Engineer: The target is a phage gp6-like head-tail connector protein from Actinomycetes. Its sequence is: MADTDIVALAEAKKQLNIAADDTSQDDELQLYIEAVTEVVEQVVGPVAPRTVTEVHDGRTGPLVLRRPPVLSVTSVTEAGIVLTDGWSTAGGLLYRLGGRWAGGQGGVTVIYQAGRASTAAAIKLAAKELVMVNYRPQLGGDYSPFDTDSPDEGVPGEVRLGFFVPNRVRDLLAPHDQYAGIG

The starting design is a 93-residue minibinder: SDDDIEDYEDALNVLKDQEDAFIDDGVPEEMIEVVEKMQDVMRDLIDGKIDKKEGKKKLRKLYKELLKLPTFRKYYIENFYHYMKFIFSVLNK

Folding the sequences together gives this model.
Amino acid sequence: MADTDIVALAEAKKQLNIAADDTSQDDELQLYIEAVTEVVEQVVGPVAPRTVTEVHDGRTGPLVLRRPPVLSVTSVTEAGIVLTDGWSTAGGLLYRLGGRWAGGQGGVTVIYQAGRASTAAAIKLAAKELVMVNYRPQLGGDYSPFDTDSPDEGVPGEVRLGFFVPNRVRDLLAPHDQYAGIG
Amino acid sequence: SDDDIEDYEDALNVLKDQEDAFIDDGVPEEMIEVVEKMQDVMRDLIDGKIDKKEGKKKLRKLYKELLKLPTFRKYYIENFYHYMKFIFSVLNK
């Protein structure tokens, strides 16, 4: 299982009705799990935490980190000095105590964790469904809501990174309107 | 005031970073255009052409325009909300 996988191999096997001790498809299924993670993260950004390093210029006001969501900040170096405090975050914004980042061009280096503390149930469900609809192992018979041999109009969707993404999966990944109010 | 101007420039810089991120991501041009208009509101505030009340009103209208765009709603709304909170914290001082 790769560190950034959203779906564990055992979970995928359970979803596909493959016995836990049947390892004949593990290698192929693992490739699909990794590809599904890429498809999901294209939509929602990093899910499993990973380390990101960014270099920013000094300026007044907050700096904008490029790979939200920001889970935590590992270190901040300003003008060659590692800061153990004197900064804070809100979303992708990085604030400096006193309101100014020193160091001029390239003077601020930030190492942070991009990702989520836990995988939301909707993201996990979407990833499991993507594995189901795109993995067609030798399970006996055609179990797919998508019949690629028959251009049936029953299941709408789109293709991302060579994977078919049903509209219901895309809807599971869409954010809610909770962010509409500003003022 | 001079403190207000520095705060407005901080907000403008956040919006410029967002335009750069949008360009790097290859988003639809209309999203970039709305963020450029938000930058123009901040420039008008810096230049004294409009006051805070008018600036806030224009920014609310532009944010509402972004909220109608499918790509923004699907992929950018959560993160951009924090930037709007910062900008309005500056304007609500």

Where does it sit?

Analyst: Mainly through helices 1 and 4, it covers a site made of the target's strands, loops and helices. There the target offers nonpolar residues such as V43, V64, L93 and I182, alongside the charged R59, R66 and R170. All structures and outcomes here are computed predictions, untested by experiment.

Engineer: What does K74L/Y75M do to the binder?

Analyst: In helix 4, K74 lies near the like charge of target R170, and Y75 rests on target V43. The candidate scores above the start and becomes the best design so far. L74 packs against target V43, R170 and A174, while M75 stays on V43. Replacing repulsion with packing probably helps, though neither mutation is tested alone.

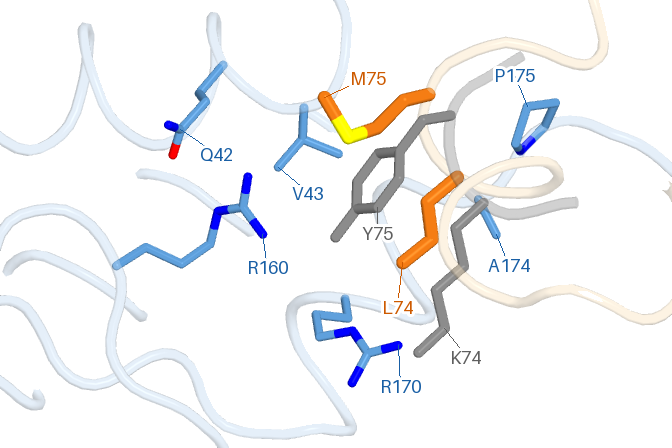
K74L/Y75M near target V43, R170 and A174, with old side chains gray, new ones orange and target residues blue. Throughout, dashed lines are the polar contacts of just the one model drawn; the text counts only contacts that most of the models share.

Engineer: Building on that, what about V14W/R73W?

Analyst: V14, in helix 1, nestles against target P62, V64 and L93, while the loop residue R73 grazes target P175. Predicted affinity falls sharply, and the binder has no reliable placement. Tryptophan may be too bulky for the valine's space, but either mutation could be responsible.

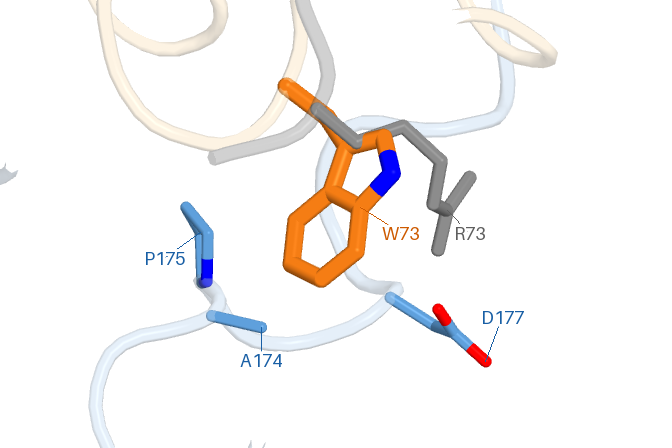
R73W, overlaid on the earlier pose, beside target A174, P175 and D177.

Engineer: And D10P/Y81F?

Analyst: D10 hydrogen-bonds to target T60 and touches G61; Y81, in helix 4, lies against target Y179 and I182. This is a large predicted loss, with no dependable pose. Proline removes a polar side chain and may distort helix 1, which obscures any effect of losing the tyrosine hydroxyl.

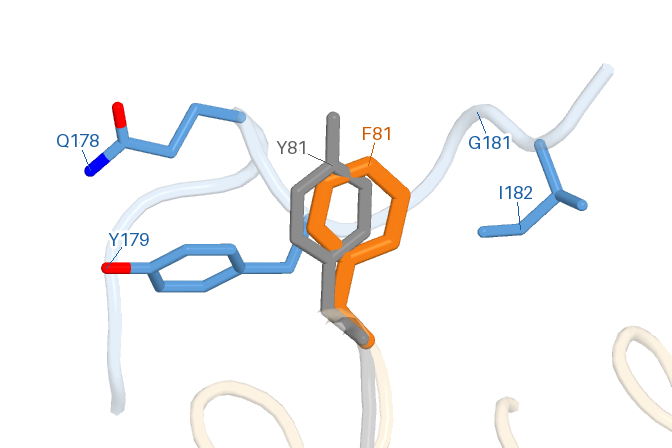
Y81F, overlaid on the earlier pose, beside target Y179 and I182.

Engineer: What if Y81F comes as part of E78N/Y81F/H82E?

Analyst: Near Y81 on helix 4, E78 hydrogen-bonds to target Y179, and H82 covers target A90 and G91. The candidate comes out behind in the prediction. N78 and F81 preserve the old contacts, but E82 only brushes target G91 and L93. A carboxylate may suit that uncharged patch poorly.

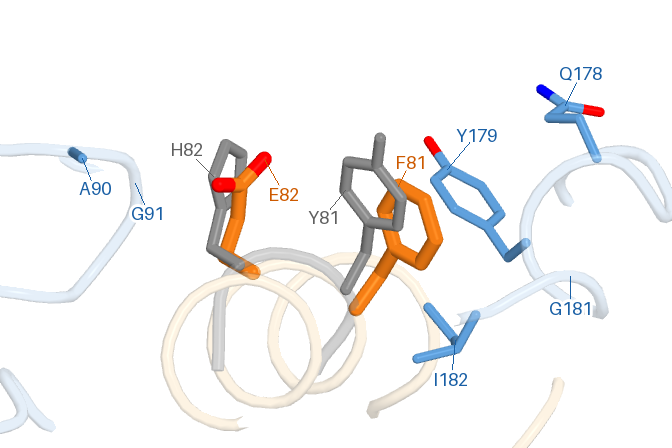
Y81F/H82E with target A90, G91, Y179 and I182.

Engineer: How does L67Y/H82Y fare?

Analyst: L67, in helix 3, touches target A180, and H82 sits on target A90 and G91. Predicted affinity is about the same, so neither mutation is kept. Both tyrosines take over those contacts, while binder I77 loses target P175. Larger rings seem to add little here.

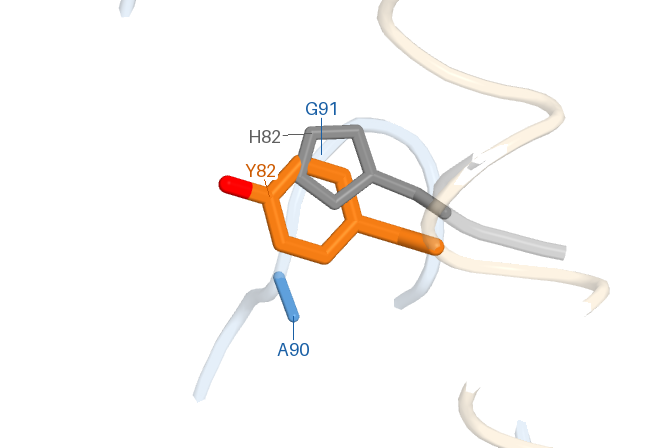
H82Y beside target A90 and G91.

Engineer: What happens with Y63W/F86V?

Analyst: Y63, in helix 3, hydrogen-bonds to the backbone of target Y179 and leans on I182. F86, in helix 4, meets target P62, L93 and Y95. The candidate is expected to be a much weaker binder, and its placement is uncertain. Tryptophan lacks the bonding hydroxyl and valine has less reach than phenylalanine, so both could contribute.

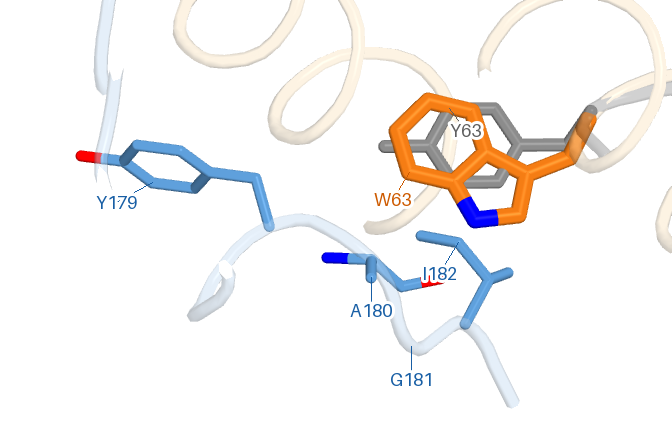
Y63W, overlaid on the earlier pose, near target Y179 and I182.

Engineer: And D25W/H82V/F86M?

Analyst: D25, in helix 1, has no consistent partner; H82 covers target A90 and G91, and F86 the patch around target L93. The prediction hardly moves, and the candidate is set aside. W25 reaches target Q42 and R67, bonding to the Q42 backbone. V82 retains target A90, and M86 target P62 and L93, but binder E78 loses its hydrogen bond. Gains and losses may cancel.

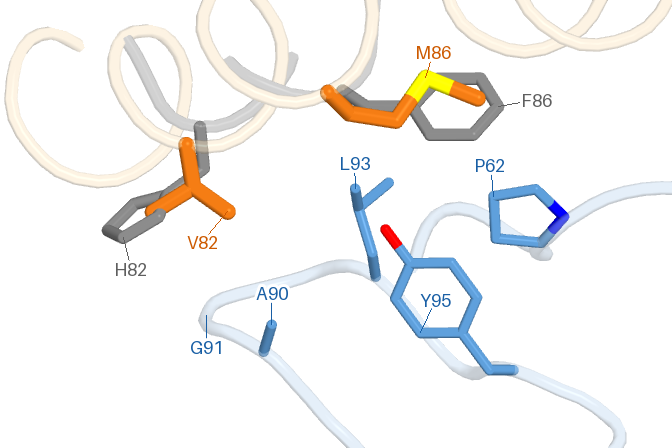
H82V/F86M among target P62, A90, G91, L93 and Y95.

Engineer: What about D10H/A21E/N79F?

Analyst: D10 bonds to target T60, A21 in helix 1 touches target R66, and N79 in helix 4 meets target P68. This scores far below the best design so far. The binder adopts a different pose, where H10 and E21 have no lasting contacts and F79 just grazes target F146. With the whole binder shifted, the contacts cannot identify the cause.

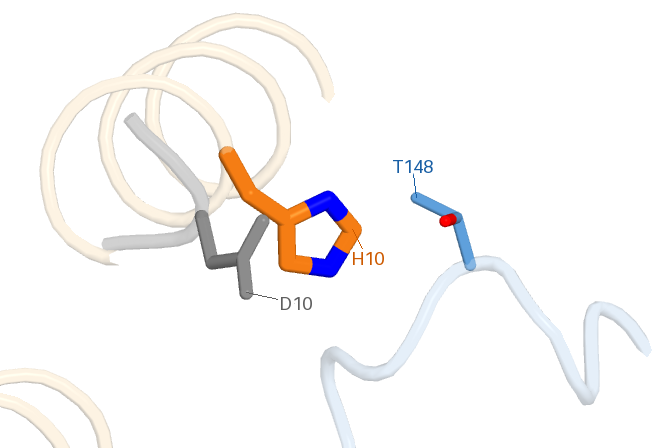
D10H with target T148, the old binder overlaid on the candidate's pose.

Engineer: How does N13K/L74I/E78D compare?

Analyst: N13, in helix 1, skims target R59, L74 packs against target V43, R170 and A174, and E78 bonds to target Y179. Predicted affinity falls. I74 adds target L173 and D78 keeps the bond. K13 settles on target T60, while binder D10 leaves that residue for a salt bridge with target R100. These exchanges don't clearly explain the loss.

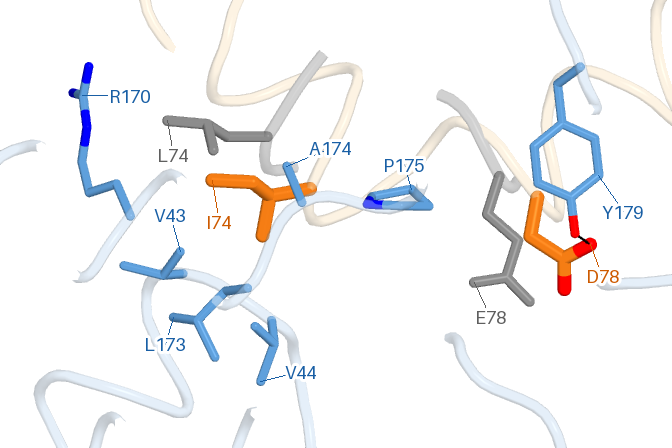
L74I/E78D with target V43, R170, L173, A174 and Y179.

Engineer: What does Y83Q/F86L do?

Analyst: These helix 4 rings share a patch, Y83 on target V64 and L93, and F86 on target P62, L93 and Y95. The candidate comes out far behind in the prediction, without a trustworthy pose. Removing both rings, one for a polar side chain, probably leaves that hydrophobic surface poorly covered.

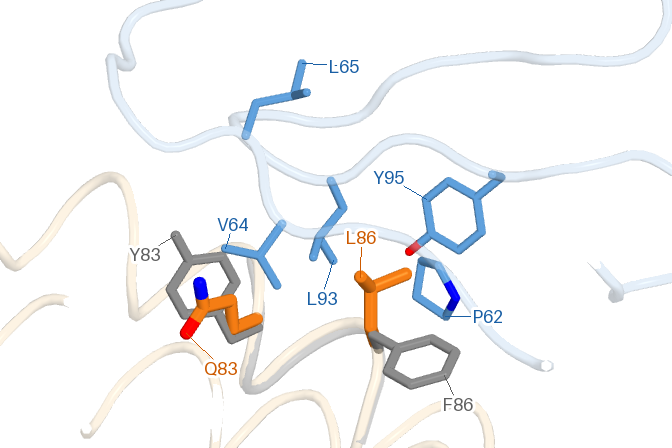
Y83Q/F86L, overlaid on the earlier pose, against target P62, V64, L93 and Y95.

Engineer: And E19K/L67K?

Analyst: E19, in helix 1, makes no regular contact, and L67 touches target A180. Predicted affinity stays roughly level, so the best design so far stands. K19 also finds no partner, while K67 hydrogen-bonds to the backbone of target A180. Position 67 appears tolerant of quite different side chains.

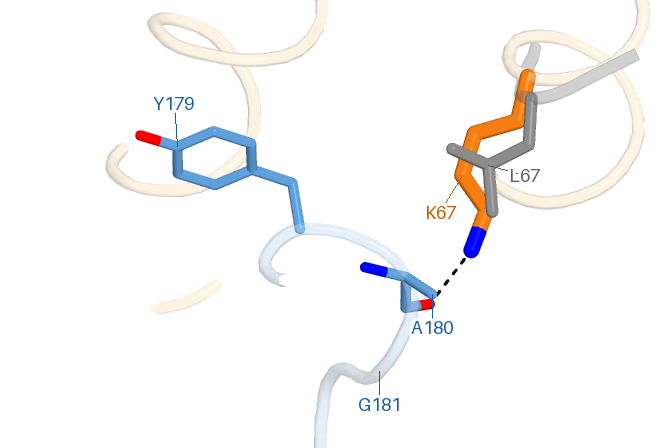
L67K beside target Y179, A180 and G181.

Engineer: What about P70I/L74I?

Analyst: P70 sits in a binder loop without a steady partner, and L74 lies on target V43, R170 and A174. The predicted loss is large, and no convincing pose emerges. Both candidates containing I74 have lost ground, so its branching near the backbone may be unfavorable, though the loop mutation could also matter.

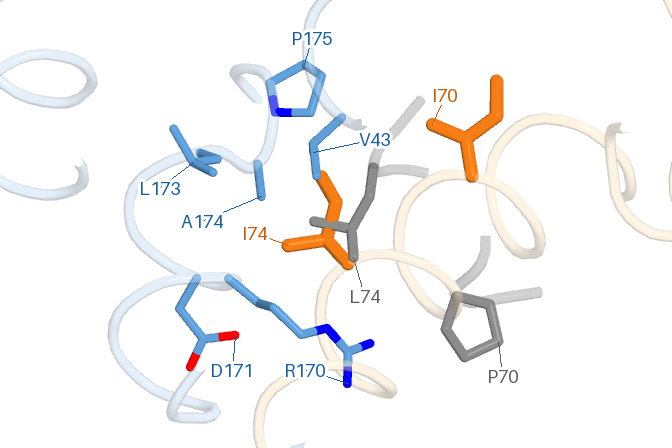
P70I/L74I, overlaid on the earlier pose, near target V43, R170 and A174.

Engineer: How does D10Y/M84V/F86Y turn out?

Analyst: D10 bonds to target T60, M84 in helix 4 rests on target I182, and F86 covers the patch around target L93. It is expected to be a far weaker binder and cannot be placed with confidence. Added bulk at 10, shorter reach at 84 or a hydroxyl at 86 could each be the trouble.

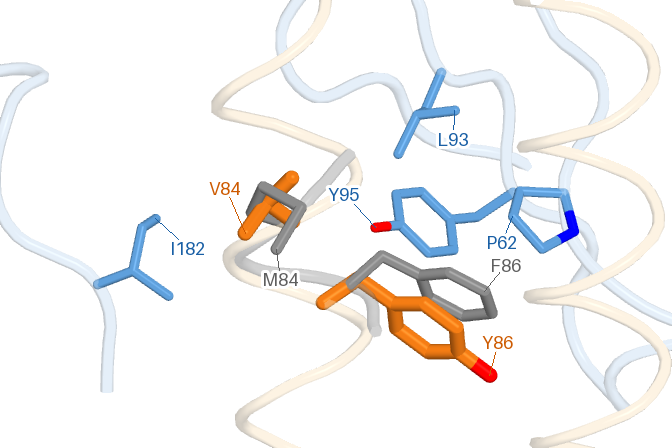
M84V/F86Y, overlaid on the earlier pose, with target P62, L93, Y95 and I182.

Engineer: And R73N/Y81M?

Analyst: R73 lightly touches target P175, and Y81 packs against target Y179 and I182. The candidate scores below the best design so far. N73 gains a hydrogen bond to the backbone of target V43, and M81 keeps the ring's partners. However, binder Y63 and E78 lose their bonds to target Y179, suggesting that the ring at 81 helps organize this region.

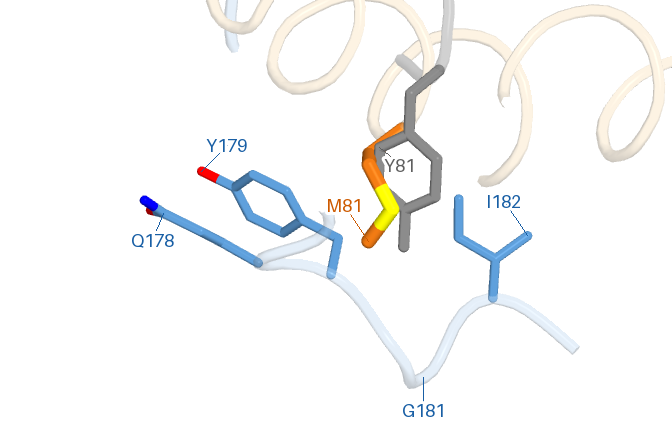
Y81M beside target Y179 and I182.

Engineer: What happens with A21D/I77R?

Analyst: A21 touches target R66, and I77, in helix 4, lies against target P175 and Y179. Predicted affinity drops steeply, leaving no reliable pose. An acid near an arginine might look attractive, but both mutations put charge where nonpolar side chains were packing, which may be costly.

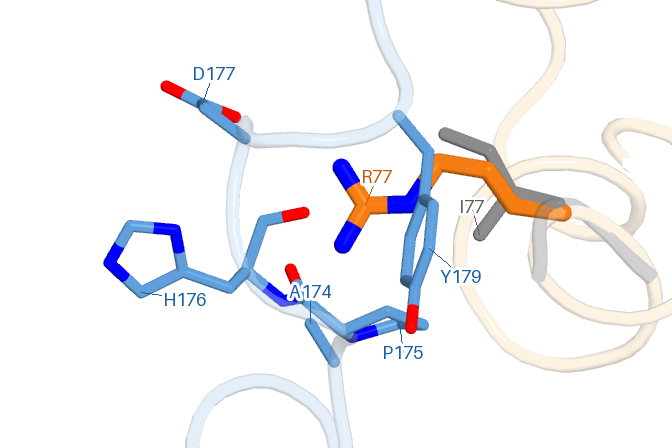
I77R, overlaid on the earlier pose, near target P175, D177 and Y179.

Engineer: What about D17G/D25P?

Analyst: In helix 1, D17 forms a salt bridge with target R59 and touches V64, while D25 has no regular partner. The prediction is essentially unchanged, and neither mutation is carried forward. G17 scarcely reaches target V64, P25 meets target Q42, and binder D10 trades target T60 for a salt bridge with R100. The new contacts may offset those lost.

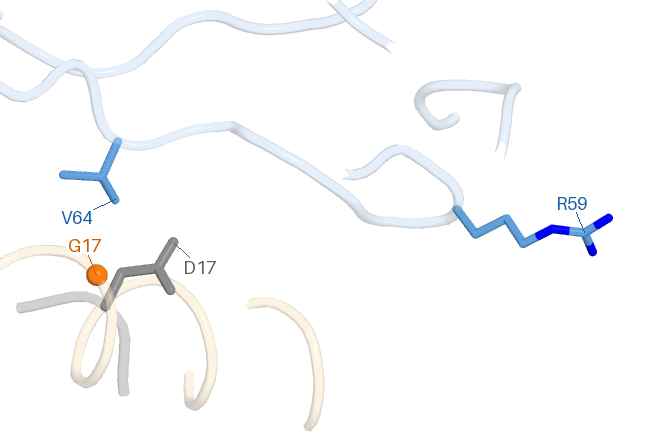
D17G beside target R59 and V64.

Engineer: How does A21I/E78D fare?

Analyst: A21 rests on target R66, and E78 hydrogen-bonds to target Y179. This is a predicted gain, making it the best design so far. I21 and D78 keep those partners, and binder N79 adds a bond to the backbone of target G92. Isoleucine may cover the arginine's hydrocarbon stem better, though the shorter acid could contribute too.

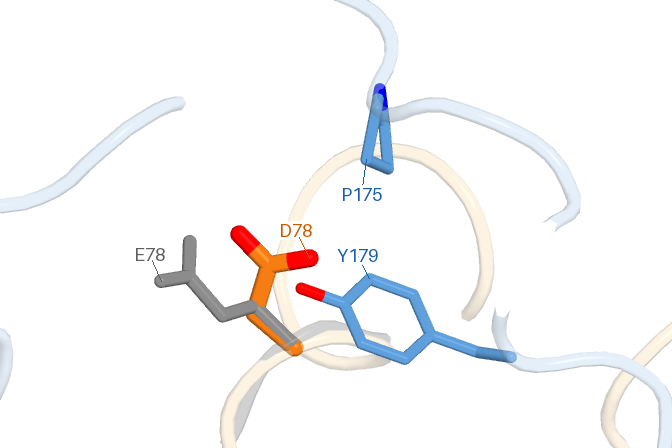
E78D beside target P175 and Y179.

Engineer: From there, what does P70R/L74P/F88L do?

Analyst: P70 has no stable contact, L74 now touches target V43 and A174, and F88, in helix 4, meets target I182 and G183. The candidate comes out ahead in the prediction and is kept. P74 adds target P175, L88 retains target I182, and R70 makes a backbone hydrogen bond with target R170 despite their like charges. Binder M75 and R60 gain bonds to the backbones of target V43 and G183, respectively. Proline often suits the start of a helix and may seat helix 4 better, but its effect is not isolated.

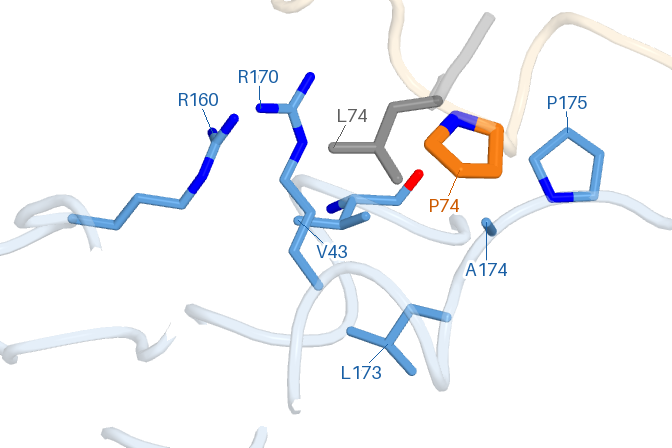
L74P among target V43, R170, A174 and P175.

Engineer: Which design is best overall?

Analyst: That one, which carries A21I/P70R/K74P/Y75M/E78D/F88L relative to the start. It is expected to be a much stronger binder than the starting design, and its interface is confidently predicted. Its sequence is: SDDDIEDYEDALNVLKDQEDIFIDDGVPEEMIEVVEKMQDVMRDLIDGKIDKKEGKKKLRKLYKELLKLRTFRPMYIDNFYHYMKFILSVLNK

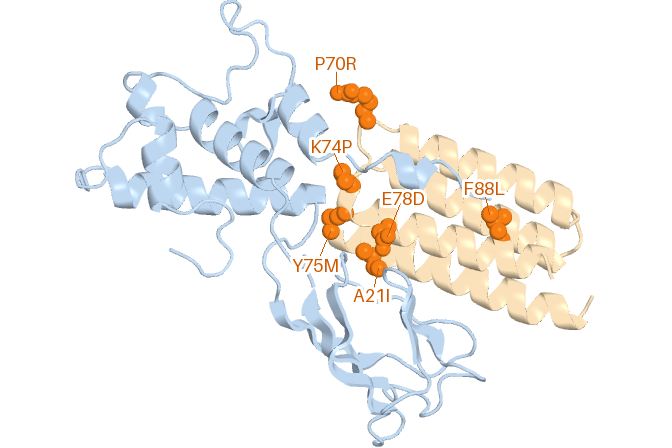
The final complex, with the target pale blue, the binder pale orange and side chains that differ from the start as orange spheres.

Engineer: So what does this target want from a binder?

Analyst: The predictions favor broad nonpolar packing supported by hydrogen bonds, although the grouped mutations make each positional preference an inference. Binder V14, Y83 and F86 cover the patch around target V64 and L93, suggesting a compact hydrophobe at 14 and large ones at 83 and 86. Around target Y179 and I182, the favored binder has tyrosines at 63 and 81, nonpolar side chains at 77, 84 and 88, and a hydrogen-bonding acid at 78. Target V43 is suited by proline or leucine at binder position 74, with methionine at 75. On helix 1, the predictions favor aspartate at 10 by target T60 and isoleucine at 21 against target R66, which also pairs with binder D24.

They disfavor candidates with charge at binder positions 21, 74 or 77, glutamate at 82, isoleucine at 74, tryptophan at 14, or replacements for D10 and the tyrosines at 63, 81 and 83. Positions 17, 19, 25 and 67 appear more forgiving, as does 82 when it stays uncharged.